# Minibinder mutations against a Verrucomicrobiota plasmid stabilization system protein

The binder covers a mostly helical surface of its target, a plasmid stabilization system protein from Verrucomicrobiota. Acidic side chains surround a nonpolar patch of alanine, leucine, valine and proline, and helices 1 and 4 of the 94-residue minibinder lie against it. All structures and outcomes here are model predictions, not experimental results.

Target sequence: MKRPAIFHPEAEEEFLAAVAYYAERSPSAAERFDAEIRRLVAQIETMPRRHGPWRHGTRRARARRFPFIVIFVERPTALRIMAVAHIKQHPDYWQERLA

Starting design: KTKRERYVERLRKLLKNLFRVVKKFVPDDKEVIDAVQEAMDIVDDNPDAFNDELLAQFQKLTDAFNPVADKGDKDATKVINLMIDRIQRIMEQQ

Folding the sequences together gives this model.
């Protein structure tokens, strides 16, 4: 059965903060960012293992044209979205969300 | 910080972000601006027990924004709607 992607609350906050950041500069950029993250989440739900390994047993999906990655972990009942991370952030800042 | 305190802090940030976007792109609609301001006030006034009141306020915000959405910048409208919907979803998960 297809497992849903479920956002960690802090990952969802990061996503919306990035949407707001782009919206203040260009509403069309914010829409494209949202669409790209939604596209990645759909790919994670359908083909999670096409995305390369990352830290602490997670995988990363790279956004096209935006400096963001989506960090996720595969669980028996869900794909847990642990972060929507800007590439300049410390690579481990989100790791406590795995607990 | 407790889980409740982190949730409240996160929600304040999201509401402030929504407020800035609304003021930038819907600056002349007092009803919409006031509805977002009231949402922020609800969280600040009763941080331990605001969820039901805030959800009701988000319904008022949605109702106020719908007629403006048909007349405004379509990209800005889409972004404001997605922010409203996702914040509402976060509240419903608590």
């Amino acid at each position: 059965m297809k497992r849903p992607a479920i956002f960690h609350p802090e990952a969802e906050e990061e996503f919306l903060a990035a949407v707001a950041y782009y919206a203040e500069r260009s509403p069309s950029a914010a829409e494209r960012f949202d669409a790209e993250i939604r596209r990645l989440v759909a790919q994670i739900e359908t083909m999670p293992r096409r995305h390369g390994p990352w830290r602490h047993g997670t995988r990363r999906a790279r956004a096209r044209r935006f400096p963001f990655i989506v960090i996720f972990v595969e669980r028996p009942t869900a794909l847990r979205i642990m972060a929507v991370a800007h590439i300049k952030q410390h690579p481990d800042y989100w790791q406590e969300r795995l607990a | 910080k407790t889980k409740r305190e982190r949730y409240v802090e996160r929600l304040r940030k999201l509401l402030k972000n929504l407020f800035r976007v609304v003021k930038k792109f819907v600056p002349d609609d007092k009803e919409v601006i006031d509805a977002v301001q009231e949402a922020m006030d609800i969280v600040d006034d009763n941080p331990d027990a605001f969820n039901d009141e805030l959800l009701a306020q988000f319904q008022k915000l949605t109702d106020a924004f719908n007629p403006v959405a048909d007349k405004g910048d379509k990209d800005a409208t889409k972004v404001i709607n997605l922010m409203i919907d996702r914040i509402q979803r976060i509240m419903e998960q608590q």

Each step mutates the working design, meaning the best so far, and is compared with it.

## 1. Position 86

R to L at position 86: a far worse predicted binder. In helix 4, the arginine forms a salt bridge with target E12 and lies against target F15 and L16. The variant cannot be placed confidently on the target. Leucine is shorter and uncharged, so losing the bridge is a plausible cause.

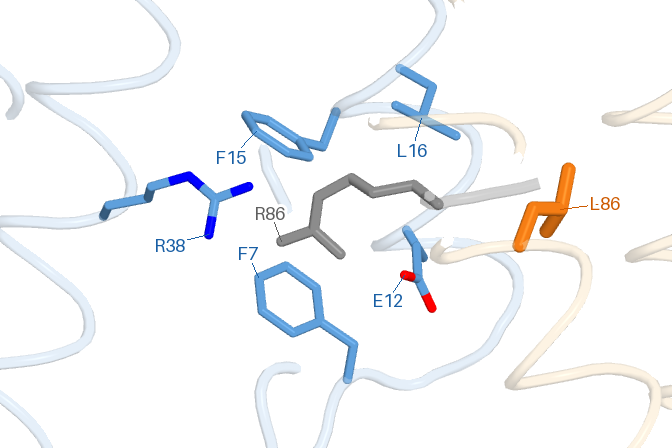
R to L at position 86, overlaid on the earlier pose, with the old side chain gray, the new one orange and target residues including E12, F15 and L16 blue. Here and below, any dashes link polar atoms that lie close in one sampled model; only those that persist from model to model count as bonds in the text.

## 2. Positions 10, 79 and 89

With R to K at position 10, V to A at position 79 and R to V at position 89, predicted target engagement is greatly reduced. Beforehand, binder R10 touches target P9 and E13, binder V79 meets target P27 and A30, and binder R89 pairs with target E12. The variant has no reliable placement, and the three effects cannot be separated.

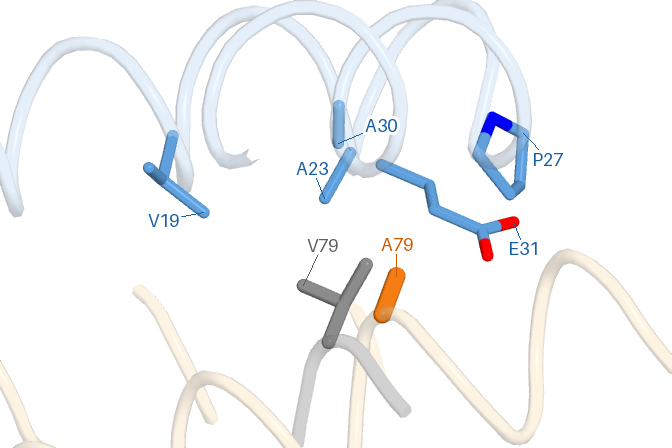
V to A at position 79, near target P27, A30 and E31.

## 3. Position 78

For K to R at position 78, computed binding strength grows, and the mutation is kept. Both side chains rest against target E31 from helix 4, but only lysine forms a salt bridge in this comparison. The contacts do not explain the gain.

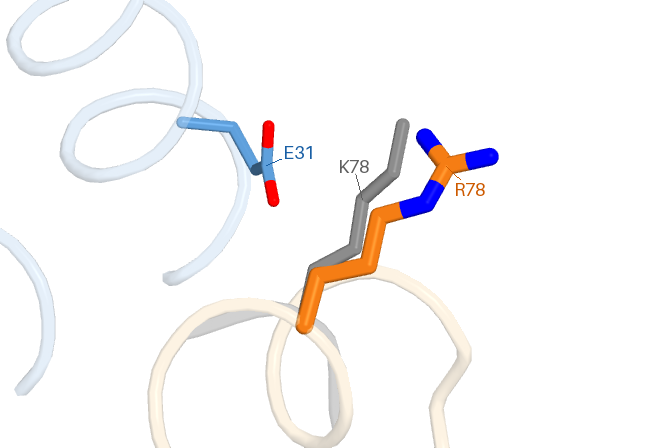
K to R at position 78, beside target E31.

## 4. Positions 10, 25 and 89

R to E at position 10, F to L at position 25 and R to Y at position 89: a worse binder in the model. The new glutamate sits near target E10 and E13, which probably repel it. The leucine retains target P27 but loses A23, while position 89 has no stable contact before or after. No single mutation can be blamed.

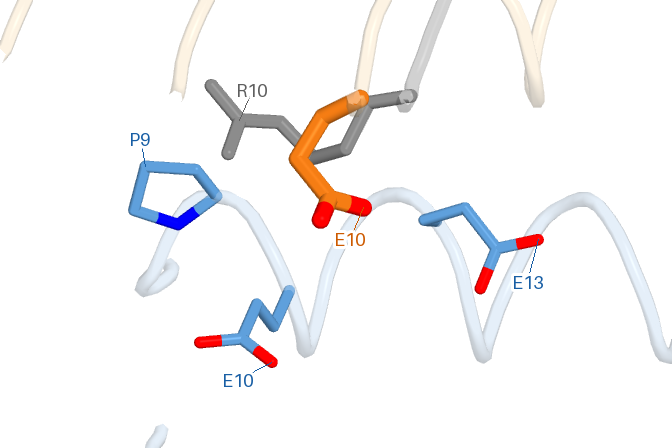
R to E at position 10, near target P9, E10 and E13.

## 5. Position 24

K to R at position 24 leaves predicted engagement comparable to the working design, so lysine stays. From helix 1, either residue hydrogen-bonds to the backbone of target E24, which may explain the tolerance.

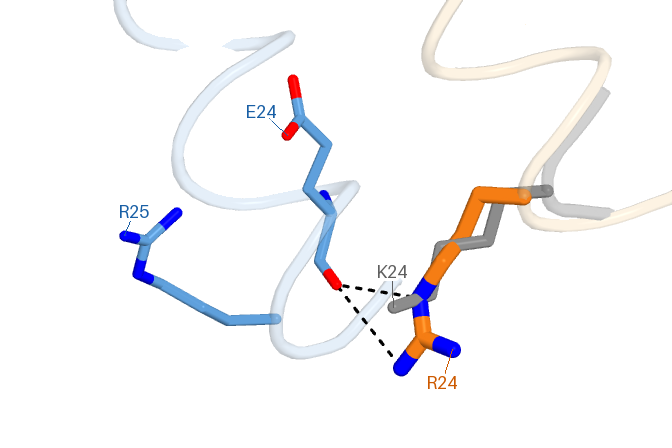
K to R at position 24, with target E24 and R25.

## 6. Position 13

For K to Y at position 13, expected binding strength shrinks. This helix 1 lysine forms a salt bridge with target E13, whereas tyrosine leans against target E13 and A17. The ring apparently does not make up for the charge pair.

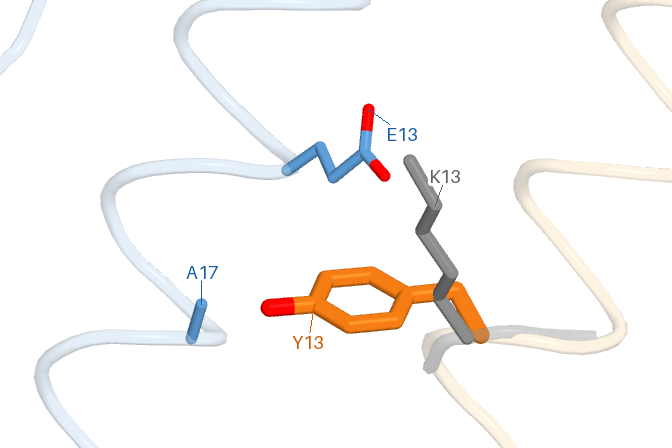
K to Y at position 13, with target E13 and A17.

## 7. Position 10

R to Y at position 10: a worse predicted binder. The side chain still meets target P9 and E13 but trades target E10 for E12. A bulky aromatic ring may suit this acidic corner poorly.

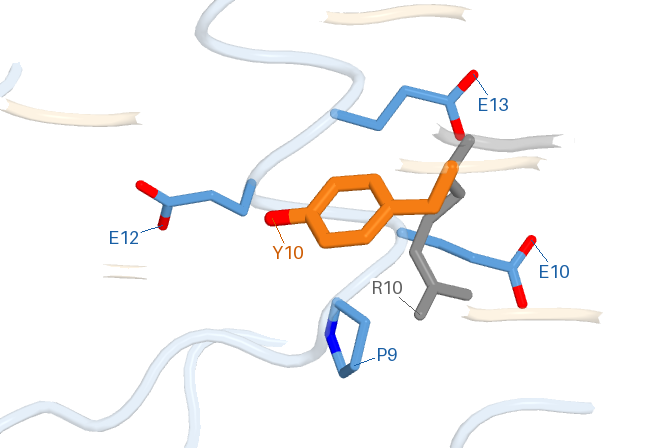
R to Y at position 10, among target P9, E10, E12 and E13.

## 8. Position 82

L to H at position 82 greatly improves modelled engagement and enters the working design. Leucine in helix 4 lies against target V19 and D34. Histidine instead hydrogen-bonds to target D34 and reaches R38, suggesting that this charged spot prefers a polar partner. Elsewhere, binder N17, F25 and D73 gain contacts with target A17, S26 and P27, respectively.

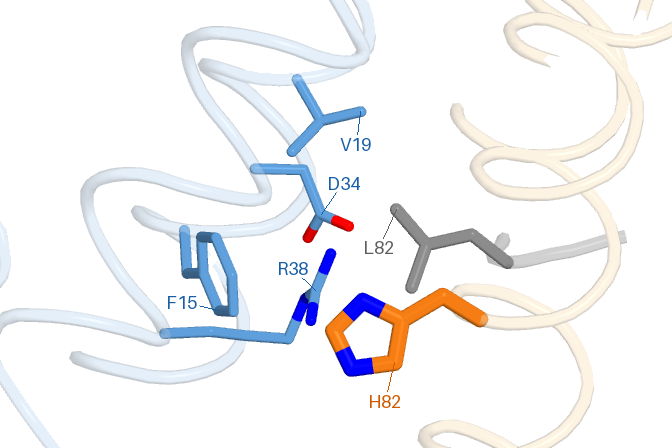
L to H at position 82, with target V19, D34 and R38.

## 9. Position 20

For R to F at position 20, predicted binding strength holds about level, and arginine stays. Arginine only grazes target A20, Y21 and E24 from helix 1. Phenylalanine settles against target A20 and E24 with no net benefit, while binder D73 loses target P27.

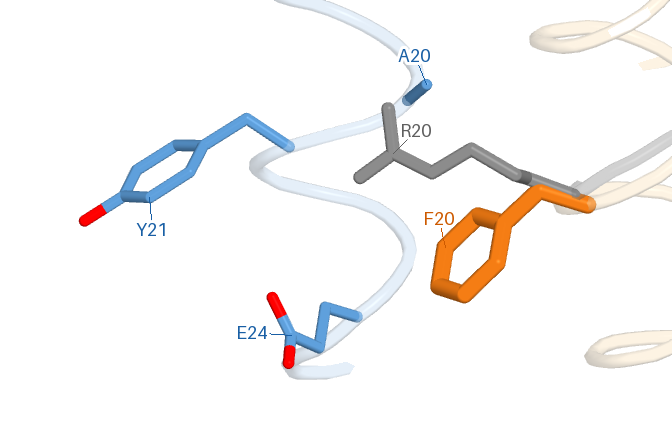
R to F at position 20, near target A20, Y21 and E24.

## 10. Position 73

D to E at position 73: a far worse binder by prediction. This loop aspartate rests on target P27, which the longer glutamate scarcely meets, and binder M83 loses target L16. Charge is unchanged, so fit is the likelier problem.

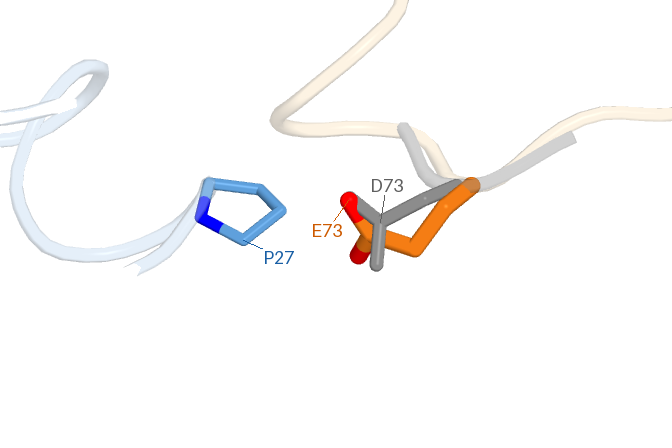
D to E at position 73, beside target P27.

## 11. Position 25

F to Y at position 25 sharply reduces computed engagement. The helix 1 phenylalanine nestles against target A23, S26 and P27. Tyrosine adds a hydrogen bond to the backbone of target A23 but gives up S26. Binder M83 and I87 also lose target L16, and binder N17 loses target A17. Accommodating the hydroxyl may shift both helices.

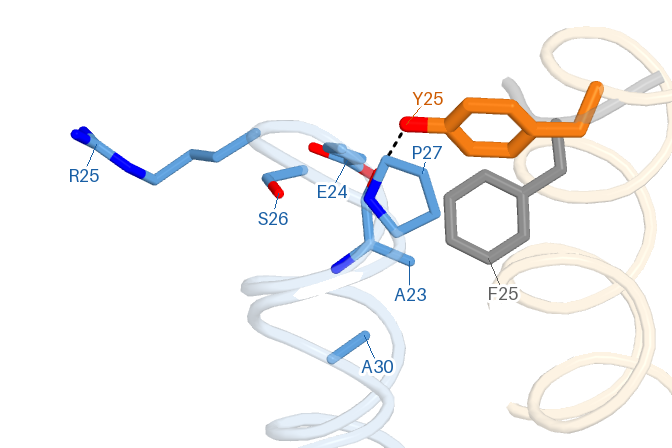
F to Y at position 25, with target A23, S26 and P27.

## 12. Positions 24, 75 and 87

With K to E at position 24, D to S at position 75 and I to P at position 87, predicted binding strength shrinks greatly. Serine replaces a like-charge encounter with target E31 by a hydrogen bond, but leaves target P27 and S28. The new glutamate lacks lysine's bond to the backbone of target E24. Proline loses target L16 and may distort helix 4, though no mutation is isolated here.

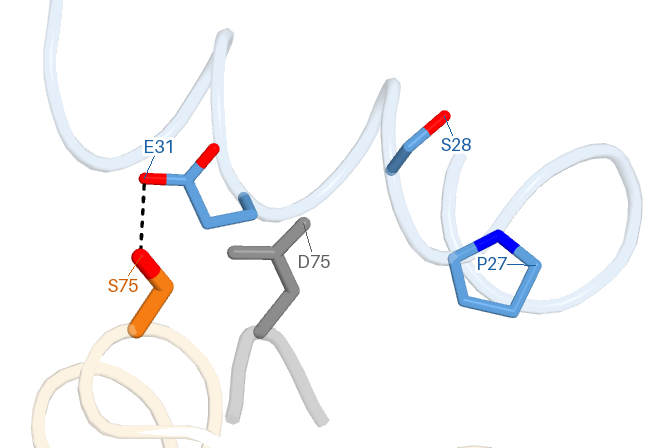
D to S at position 75, near target P27, S28 and E31.

## 13. Positions 10, 14 and 16

R to T at position 10, L to I at position 14 and K to E at position 16: a better predicted binder. All three helix 1 mutations carry forward. Threonine touches target E10 as well as P9 and E13, isoleucine exchanges target L16 for E12, and position 16 still has no stable contact.

Binder R6 gains a salt bridge to target E10, and binder N17 a hydrogen bond to target E13, while binder K13 loses its salt bridge and binder K24 its hydrogen bond. The gain may reflect this rearrangement and can be credited only to the set.

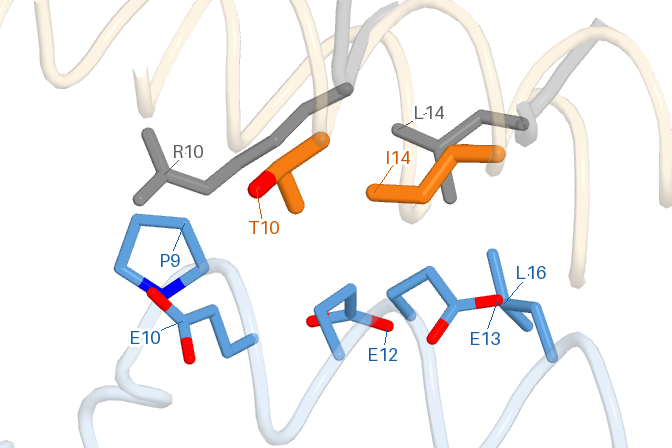
R to T at position 10 and L to I at position 14, with target P9, E10, E12, E13 and L16.

## 14. Position 25

F to Y at position 25, made in the updated working design, reduces expected engagement. Tyrosine again bonds to the backbone of target A23, now losing target S26 and A30. Binder R20 gains a salt bridge to target E24, but binder N17 loses its hydrogen bond and binder H82 parts from target R38. The hydroxyl again seems to disturb the wider fit.

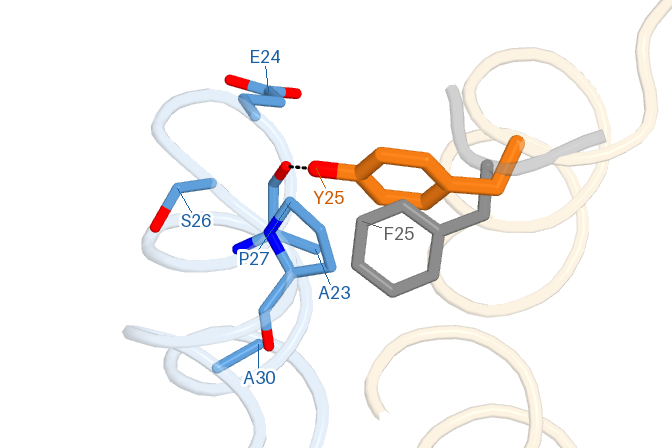
F to Y at position 25, with target A23, S26, P27 and A30.

## 15. Position 17

For N to S at position 17, modelled binding strength largely persists, and asparagine stays. Serine drops the hydrogen bond to target E13 and only brushes target L16, A17 and A20. The contacts do not explain why this costs so little.

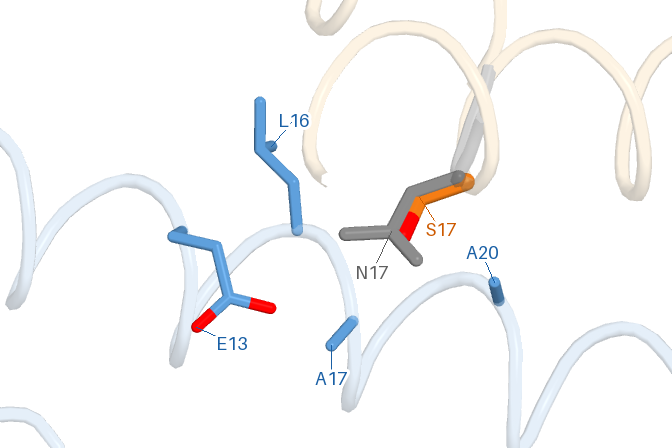
N to S at position 17, near target E13, L16, A17 and A20.

## 16. Position 7

Y to F at position 7: essentially no change in predicted binding, so tyrosine stays. Phenylalanine reaches target P9 where tyrosine has no stable contact. Binder F25 and R78 lose contact with target A30 and E31, respectively, perhaps offsetting that addition.

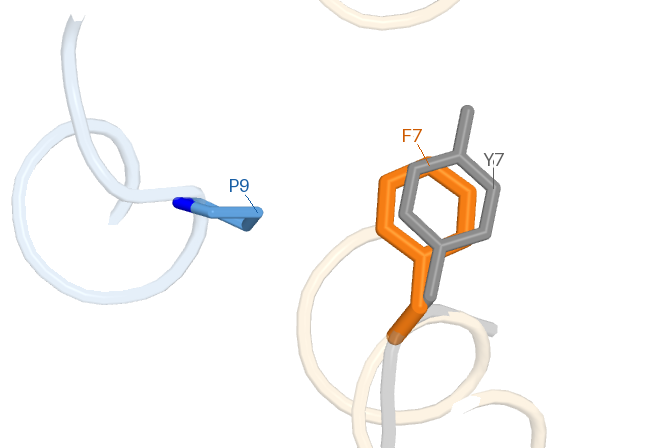
Y to F at position 7, beside target P9.

## What this target wants

The best design comes from step 13 and is predicted to bind far better than the start. It carries the new residues T10, I14, E16, R78 and H82.

Final design: KTKRERYVETLRKILENLFRVVKKFVPDDKEVIDAVQEAMDIVDDNPDAFNDELLAQFQKLTDAFNPVADKGDKDATRVINHMIDRIQRIMEQQ

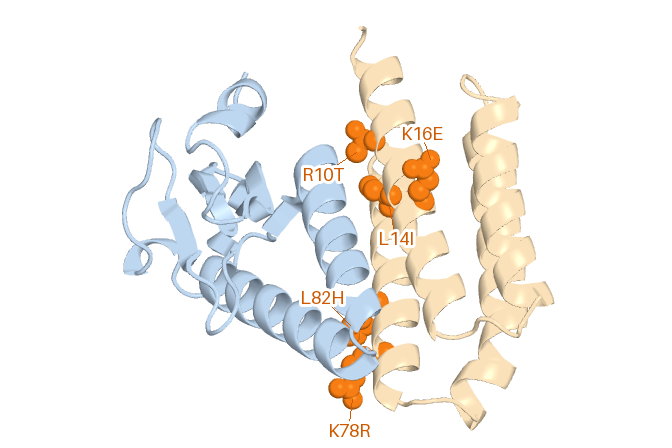
The final complex, with the target pale blue, the binder pale orange and side chains that differ from the start as orange spheres.

On binder helix 4, the predictions favor arginine at 86 to pair with target E12, arginine at 78 beside target E31, and histidine at 82, which hydrogen-bonds to target D34 and R38 in the final model. Binder V79 and M83 supply nonpolar contact with target A30 and L16. Around target P27, the predictions prefer phenylalanine at 25 and the short aspartate at 73. Near target E10 and E13, they favor binder T10, I14 and E16 as a set. Positions 7, 17, 20 and 24 each tolerate the substitution tried there alone.

The predictions argue against tyrosine at 10, 13 or 25, glutamate at 73 and leucine at 86. Near target P27 especially, even one extra hydroxyl or methylene can be costly.